# Substitutions in an antibody Fv designed against HQ_1094A

The target was the ABM domain of the putative heme-binding protein HQ_1094A from Haloquadratum walsbyi.

Target sequence: GTMGMFYTVKSEYRGEFNDTFDTVGGILTEMDGHQQTDLMINLEDENDMFISSQWDAREDAMSFFRSDEFSETVEWGRDVLSERPRHVF

Starting Fv, numbered sequentially along each chain: VH: EVQLVQSGAEVKKPGESLKISCKGSGYKFFLYVIGWVRQMPGKGLEWMGIIFPLVNKTRYSPSFQGQVTISADKSITTAYLQWSSLKASDTAMYYCARHIYTIKGRYMDLWGQGTLVTVSS VL: DIVMTQTPLSSPVTLGQPASISCRSSQSLLSSNGNNRLSWLQQRPGQPPRLLIYEASNRFSGVPDRFSGSGAGTDFTLKISRVEAEDVGVYYCMQGLQLPITFGGGTKVEIK

Structure prediction before any mutation:
Amino acid sequence: GTMGMFYTVKSEYRGEFNDTFDTVGGILTEMDGHQQTDLMINLEDENDMFISSQWDAREDAMSFFRSDEFSETVEWGRDVLSERPRHVF
Amino acid sequence: EVQLVQSGAEVKKPGESLKISCKGSGYKFFLYVIGWVRQMPGKGLEWMGIIFPLVNKTRYSPSFQGQVTISADKSITTAYLQWSSLKASDTAMYYCARHIYTIKGRYMDLWGQGTLVTVSS
Amino acid sequence: DIVMTQTPLSSPVTLGQPASISCRSSQSLLSSNGNNRLSWLQQRPGQPPRLLIYEASNRFSGVPDRFSGSGAGTDFTLKISRVEAEDVGVYYCMQGLQLPITFGGGTKVEIK
């Protein structure tokens, strides 16, 4: 299954967001059930970003995104995002 | 200051347990990977395994799978290397290293000072 | 598992002269992103290893410009343009393409 996440990033934190995605993306290659995760940036508004995450099963994706381990990334996100992220399945 | 500080030297007997530590400071611990490297006296470097604190996942070298346990405690930014029953052949220097593990790069950029473990009767 | 082979095993060098260390991998270290996942480490006597070169050719922060890395695919080279006394130690290549991470056997650089 595929999970989508929409982000609006504060302009001064775009670089840090990209670096964090690069780090998380590298680590995700080691997760069982993970297929691919991509960052897409709106060329008309570079603060407007979309992450698509493909997994063998929806449950694998939900297990990761609901984990206590991932919660620290969510807390960091509060400091760098101008709006709450929106999830689609 | 960004650093990795390891626990002190250990002298042990065969059959004893041991847990050595590696504390990271000066950076966001959960975003980085910690690896362990063995160096036997007069020998080269051997990768033992890594832990990914973000996902609480551990990967071992086949040579060390089942021989040691690698773990981390994010609340105190510390990684551990642990033996349940030491052997004389475990005598070596043990290094922890911060492993950059990103889409763009994979390398070990920061090394601890080493922990000498001596196992003798 | 990727086997890393270093040559020479020992490189005695006169101060001020160049040194060259070769590393060969059993398979290409080129990632899907176009990066060669090869690092060079230096271990001075009695010290932990330290990073010199990452991703084949990038000099790590604080590393003197007399150190340079080159190569791609399966063949990589570390060069020291003018060896100084502080460069004595053992040098290791390391592949980061896939787990398990593997090291070359090491090359000892010493002053003759």

All structures, and the effect of each substitution on binding, were inferred from computational predictions rather than measured.

## Light L99N

The first mutant, light L99N in CDR-L3, was predicted to leave binding essentially unchanged. Leucine and asparagine alike only grazed target E30, suggesting that polarity mattered little at this peripheral position. The starting design was retained.

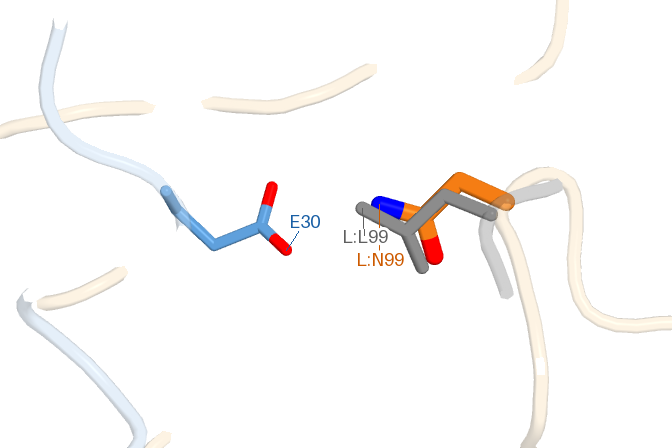
Light L99N beside target E30, with the old side chain gray, the new one orange and the target blue. In every panel, a dashed line is a polar contact in that particular model; the text follows the consensus of the predictions, so the two can differ.

## Heavy F52N and R106S

Heavy F52N in CDR-H2, together with R106S in CDR-H3, was predicted to diminish binding. The phenylalanine had rested against target I27 and E30, and the arginine had hydrogen-bonded to target T29. The shorter replacements may have reached neither site, but the mutant could not be placed reliably on the target.

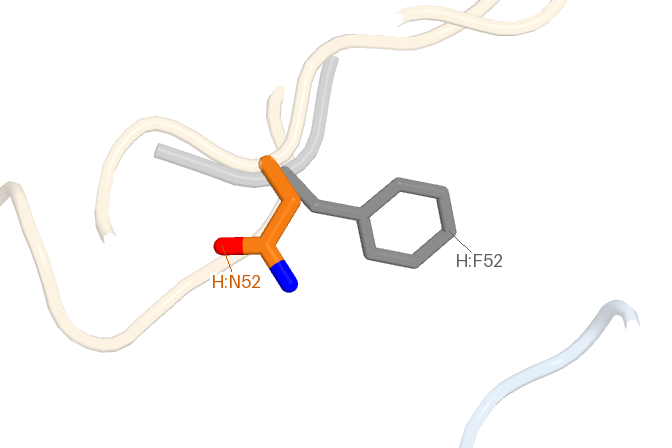
Heavy F52N, with the old binder laid onto the new pose and no target residue close enough to draw.

## Heavy L54F and K104R

Pairing heavy L54F in CDR-H2 with K104R in CDR-H3 diminished predicted binding. The leucine had met hydrophobic target V24 and I27, while the lysine had bonded through its backbone to target D22. A rigid ring may have crowded the leucine's site, although the new pose was uncertain and neither substitution was tested alone.

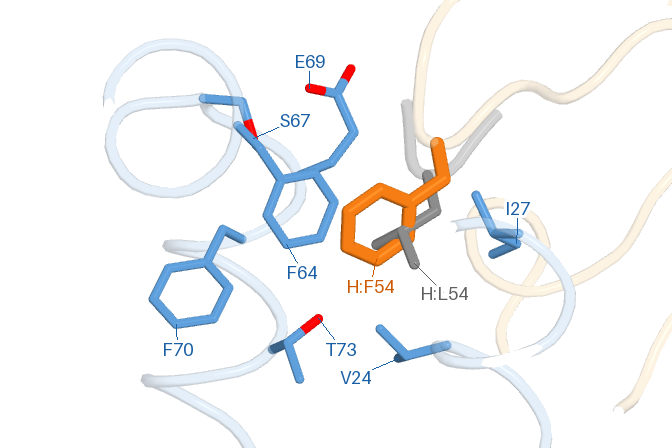
Heavy L54F among target residues including V24, I27, F64 and E69.

## Heavy F30Y, V55F and K57M

The mutant carrying heavy F30Y in CDR-H1 with V55F and K57M in CDR-H2 was expected to show diminished binding. Heavy F30 had contacted target E72 and T73, heavy V55 had nestled against target I27, M31 and F64, and heavy K57 had formed a salt bridge with target D32. Added bulk or lost charge could have been responsible, but no dependable pose emerged to distinguish them.

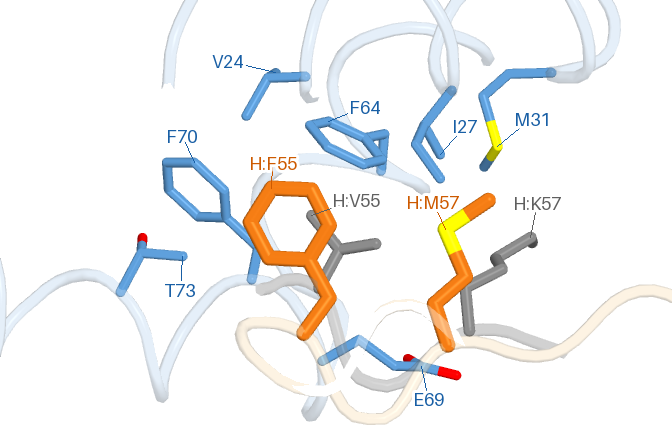
Heavy V55F and K57M near target I27, M31 and F64, with the old binder laid onto the new pose.

## Heavy V55I and N56S

The adjacent CDR-H2 substitutions heavy V55I and N56S were predicted to boost binding. Isoleucine kept the valine's contacts with target I27, M31 and F64 and added E30. Serine hydrogen-bonded to target E69, against which asparagine had merely rested, and neighbouring heavy L54 gained contact with target F64 and E69.

One extra carbon may have filled the hydrophobic patch more fully while a small hydroxyl suited its acidic rim, though these contributions were not separated. Both substitutions were carried forward in the best design so far.

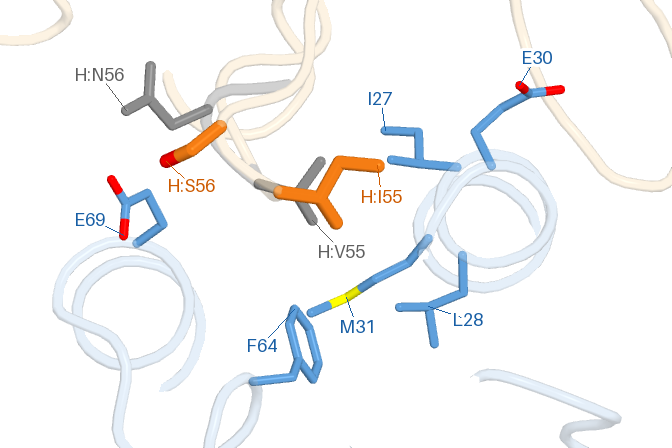
Heavy V55I and N56S with target I27, E30, M31, F64 and E69.

## Heavy F52N and K57N

Heavy F52N with K57N was predicted to diminish binding greatly. The substitutions removed the ring lying against target I27 and E30, and the lysine that engaged target D32 and the E30 backbone. Asparagine offered neither a broad nonpolar face nor a positive charge, a plausible explanation, although the new contacts could not be modelled with confidence.

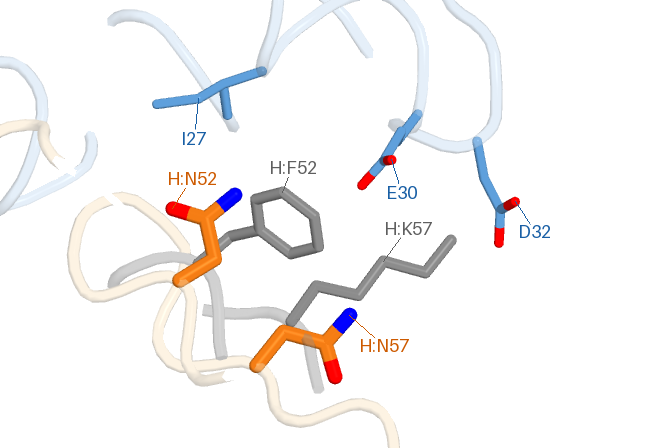
Heavy F52N and K57N with target I27, E30 and D32.

## Heavy S56Y and K57Y

Two tyrosines, heavy S56Y and K57Y, diminished computed binding. Heavy Y56 touched target E69 without the serine's hydrogen bond, and heavy Y57 lay against target I27 and M31 in place of the lysine's bonds to E30 and D32. The pose also shifted. Aromatic contact apparently did not compensate for polar bonds along this acidic rim.

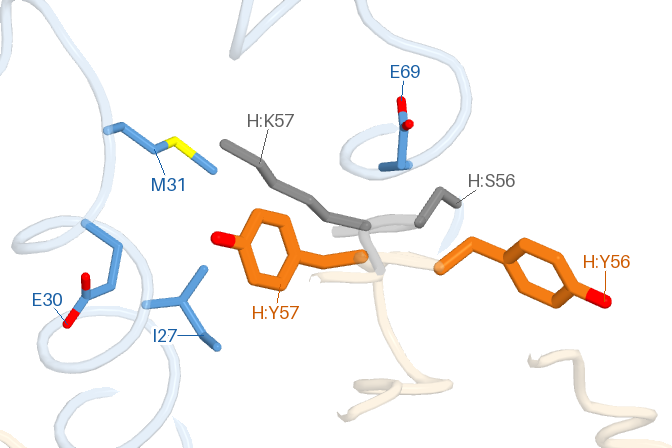
Heavy S56Y and K57Y near target I27, E30, M31 and E69, with the old binder laid onto the new pose.

## Heavy K28M

Heavy K28M in CDR-H1 made little difference to predicted binding and was not kept. Methionine gave up the lysine's salt bridge with target E16 but stayed against target W76, while heavy L31 gained contact with target T20 and W76. The charge therefore seemed dispensable when a long side chain still reached the tryptophan.

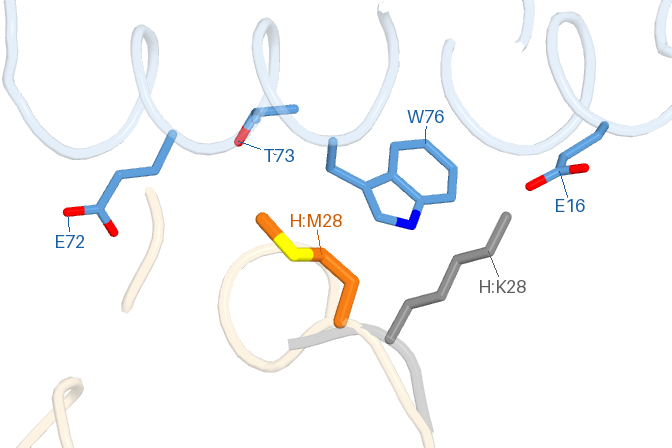
Heavy K28M with target E16, E72, T73 and W76.

## Heavy K28P and I103Q

Combining heavy K28P with I103Q in CDR-H3 was predicted to diminish binding. Proline lost the lysine's contacts with target E16 and W76. Glutamine preserved a backbone-to-backbone hydrogen bond with target D22 and contact with G25, but lacked the isoleucine's packing against F21 and D22. Either loss could have accounted for this result.

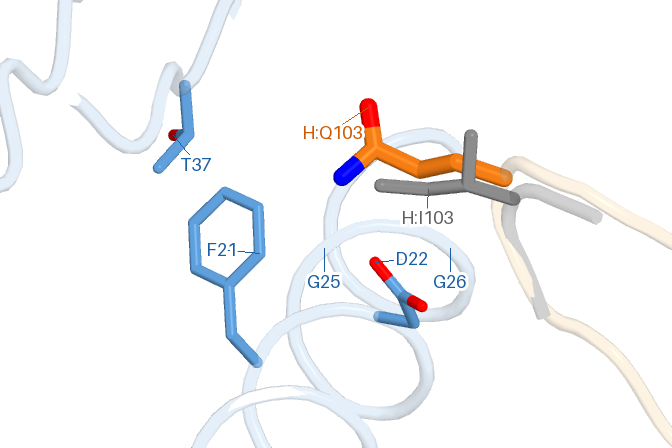
Heavy I103Q with target F21, D22, G25, G26 and T37.

## Heavy P53Y and T102Y

Heavy P53Y in CDR-H2 and T102Y in CDR-H3 slightly diminished modelled binding. Heavy position 53 only brushed target E69 with either residue. Heavy Y102 remained against target D22 and T23 but lost the threonine's hydrogen bond to D22, perhaps because its hydroxyl lay much farther from the backbone. New hydrogen bonds from heavy Y27 to target E16 and W76 brought no net benefit.

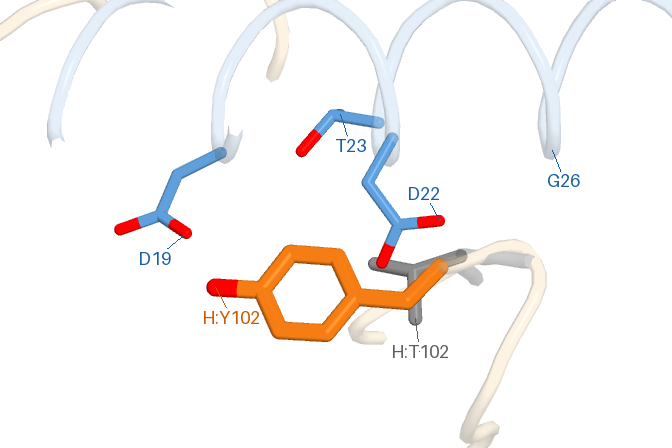
Heavy T102Y with target D19, D22, T23 and G26.

## Heavy K28P and K104S with light L99F

The mutant combining heavy K28P, heavy K104S and light L99F was predicted to bind about as well as the best design so far, and was not adopted. Proline again abandoned target E16 and W76. Serine kept the backbone hydrogen bond to target D22 and added one from its hydroxyl, possibly offsetting that loss. Light F99, like the leucine, scarcely reached target E30.

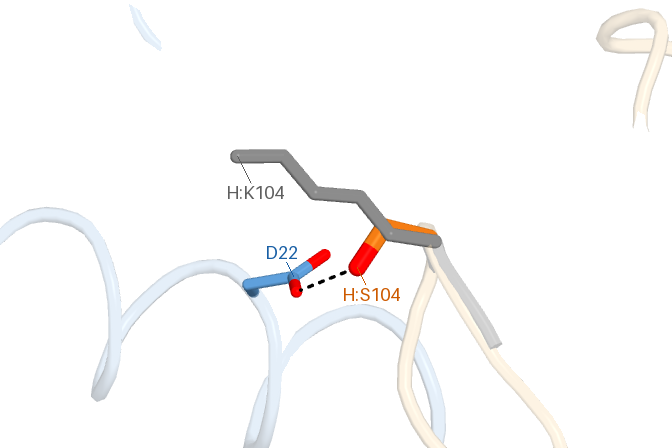
Heavy K104S beside target D22.

## Heavy K28P

On its own, heavy K28P was predicted to diminish binding. Contacts with target E16 and W76 disappeared, as did the hydrogen bond from heavy S56 to target E69. Since methionine had been tolerated, the cost probably lay in leaving the tryptophan or constraining the loop backbone. Proline could thus have explained the earlier decline with heavy I103Q, whereas heavy K104S and light L99F together appeared to compensate for it.

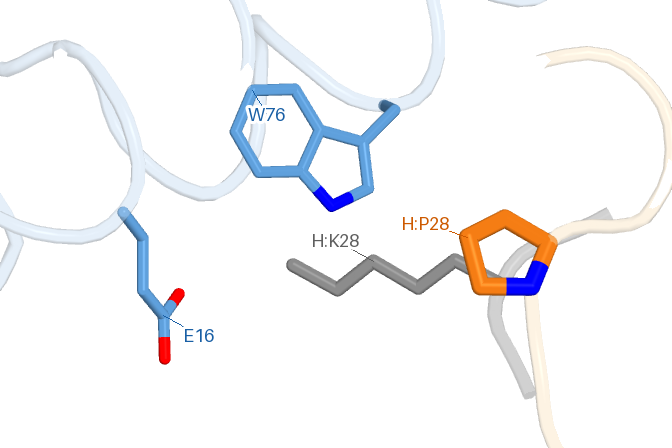
Heavy K28P with target E16 and W76.

## Heavy K28P, I103L and G105A

With heavy K28P, I103L and G105A, predicted binding stayed level, and the best design so far was retained. Neither proline nor alanine made lasting contact with the target. Leucine kept the isoleucine's packing against target F21, D22 and G25 and extended it to G26, while heavy K104 gained a salt bridge with target D22. One or both CDR-H3 substitutions seemed to offset the proline.

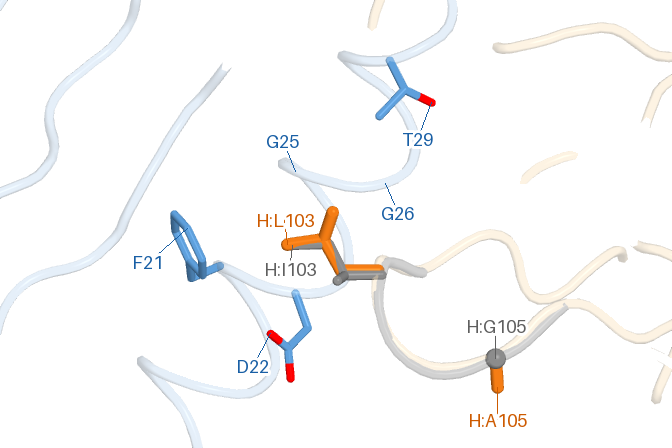
Heavy I103L and G105A with target F21, D22, G25, G26 and T29.

## Heavy K28Y, Y101W and I103K

Together, heavy K28Y, Y101W and I103K were predicted to boost binding slightly. Heavy Y28 traded the salt bridge with target E16 for hydrogen bonds to the backbone of target E72 and T73, and lay against T73 and W76. In CDR-H3, heavy W101 preserved the tyrosine's contacts with target G26 and E30. Heavy K103 left the helix around target D22 to bond with the target T37 backbone and form a salt bridge with D38.

Tyrosine's combination of ring and hydroxyl plausibly suited its new site, but no substitution could be credited individually. All three entered the best design so far.

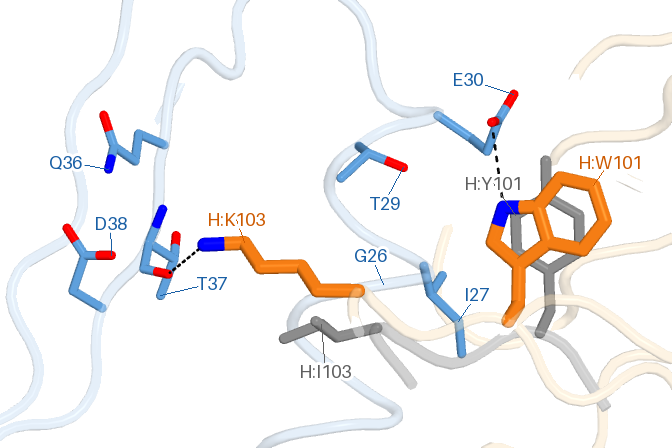
Heavy Y101W and I103K among target residues including G26, E30, T37 and D38.

## Heavy K103L

Heavy K103L gave a slight boost to predicted binding. Leucine relinquished target T37 and D38, settled against F21, D22, G25 and G26, and restored the backbone-to-backbone hydrogen bond with D22. Glycines leave a helix surface open to close approach, and sitting there may have been worth more than the lysine's salt bridge. This mutant became the best design so far.

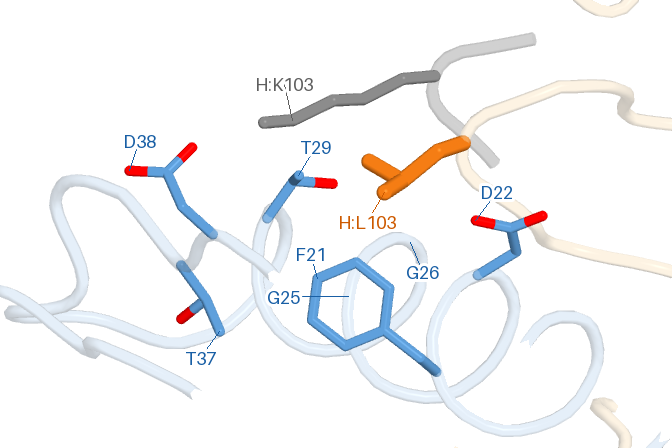
Heavy K103L with target F21, D22, G25, G26, T37 and D38.

## Heavy L54S

The single substitution heavy L54S was predicted to diminish binding sharply. Leucine had contacted target V24, I27, F64 and E69, whereas serine reached only E69. Heavy Y28 also lost its hydrogen bonds to target E72 and T73. A small polar residue presumably left the hydrophobic patch poorly covered, even though heavy F30 and L31 picked up contact with target V24.

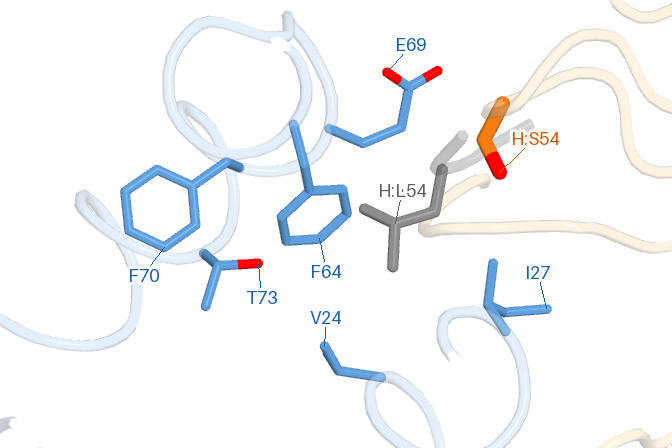
Heavy L54S with target V24, I27, F64, E69, F70 and T73.

## Heavy F52Y, R59K and L103Y

Heavy F52Y and R59K in CDR-H2, combined with L103Y, diminished expected binding. Heavy Y52 still met target I27 and E30, and heavy K59 maintained the salt bridge with target E30. Heavy Y103 kept the leucine's contacts and added hydrogen bonds, including those to the backbone of target G25 and T37. Although heavy K104 lost its salt bridge with target D22, the contacts did not clearly explain the decline.

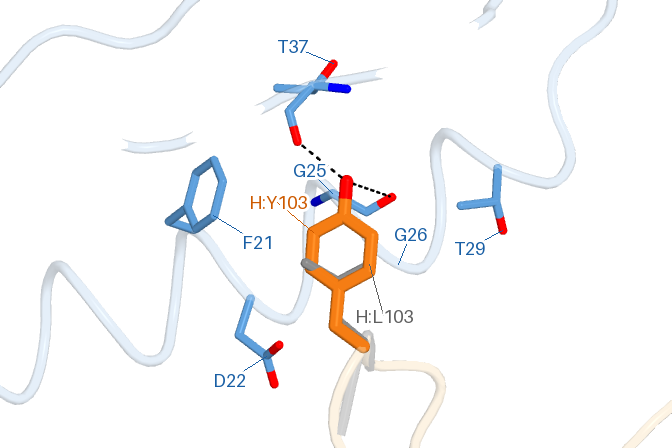
Heavy L103Y with target F21, D22, G25, G26, T29 and T37.

## Heavy L103Q

Heavy L103Q left predicted binding much the same and was not carried forward. Glutamine packed against only target G25, yet retained the backbone-to-backbone hydrogen bond with D22. Leucine's small advantage over lysine may therefore have owed more to backbone placement than to hydrophobicity.

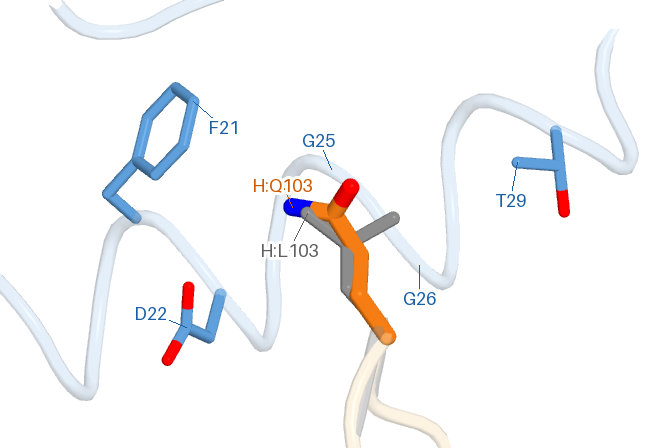
Heavy L103Q with target F21, D22, G25, G26 and T29.

## Heavy K28Y, V55I, N56S, Y101W and I103L

The best design overall carried heavy K28Y, V55I, N56S, Y101W and I103L, with an unchanged light chain. Together these substitutions were predicted to boost binding greatly over the start, although the modelled interface was only moderately confident.

Final Fv: VH: EVQLVQSGAEVKKPGESLKISCKGSGYYFFLYVIGWVRQMPGKGLEWMGIIFPLISKTRYSPSFQGQVTISADKSITTAYLQWSSLKASDTAMYYCARHIWTLKGRYMDLWGQGTLVTVSS VL: DIVMTQTPLSSPVTLGQPASISCRSSQSLLSSNGNNRLSWLQQRPGQPPRLLIYEASNRFSGVPDRFSGSGAGTDFTLKISRVEAEDVGVYYCMQGLQLPITFGGGTKVEIK

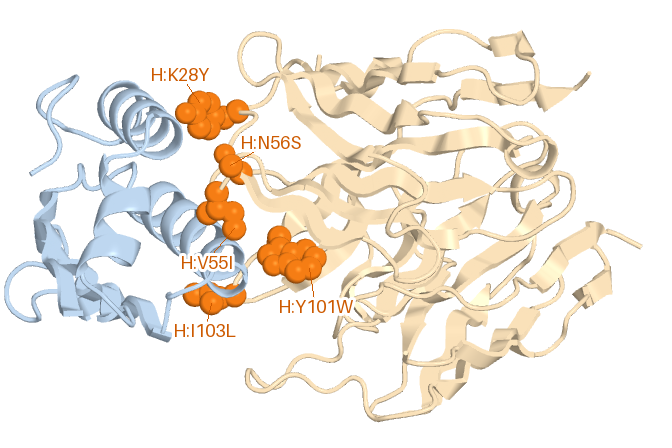
The whole final complex, with the target pale blue, the binder pale orange and the side chains that differ from the start as orange spheres.

The predictions favored a heavy-chain interface that covered target V24, I27, M31 and F64 with medium-sized aliphatic residues, leucine at heavy 54 and isoleucine at heavy 55. Heavy L54 had the clearest individual support. Around this patch, the preferred designs kept phenylalanine at heavy 52 and gave the acidic rim polar partners: heavy S56 for target E69, heavy K57 for target D32 and heavy R59 for target E30. The evidence for those positions came from combined substitutions.

Elsewhere, the predictions favored a side chain at heavy 28 long enough to reach target W76, and a residue at heavy 103, such as leucine or glutamine, whose backbone could bond to target D22. An aromatic residue at heavy 101 lay against target G26 and E30 in the best design. The clearest choices to avoid were serine at heavy 54 and uncompensated proline at heavy 28. Predicted binding also fell in every mutant that put an aromatic ring at heavy 54 to 57, replaced heavy F52 or removed the charge of heavy K57.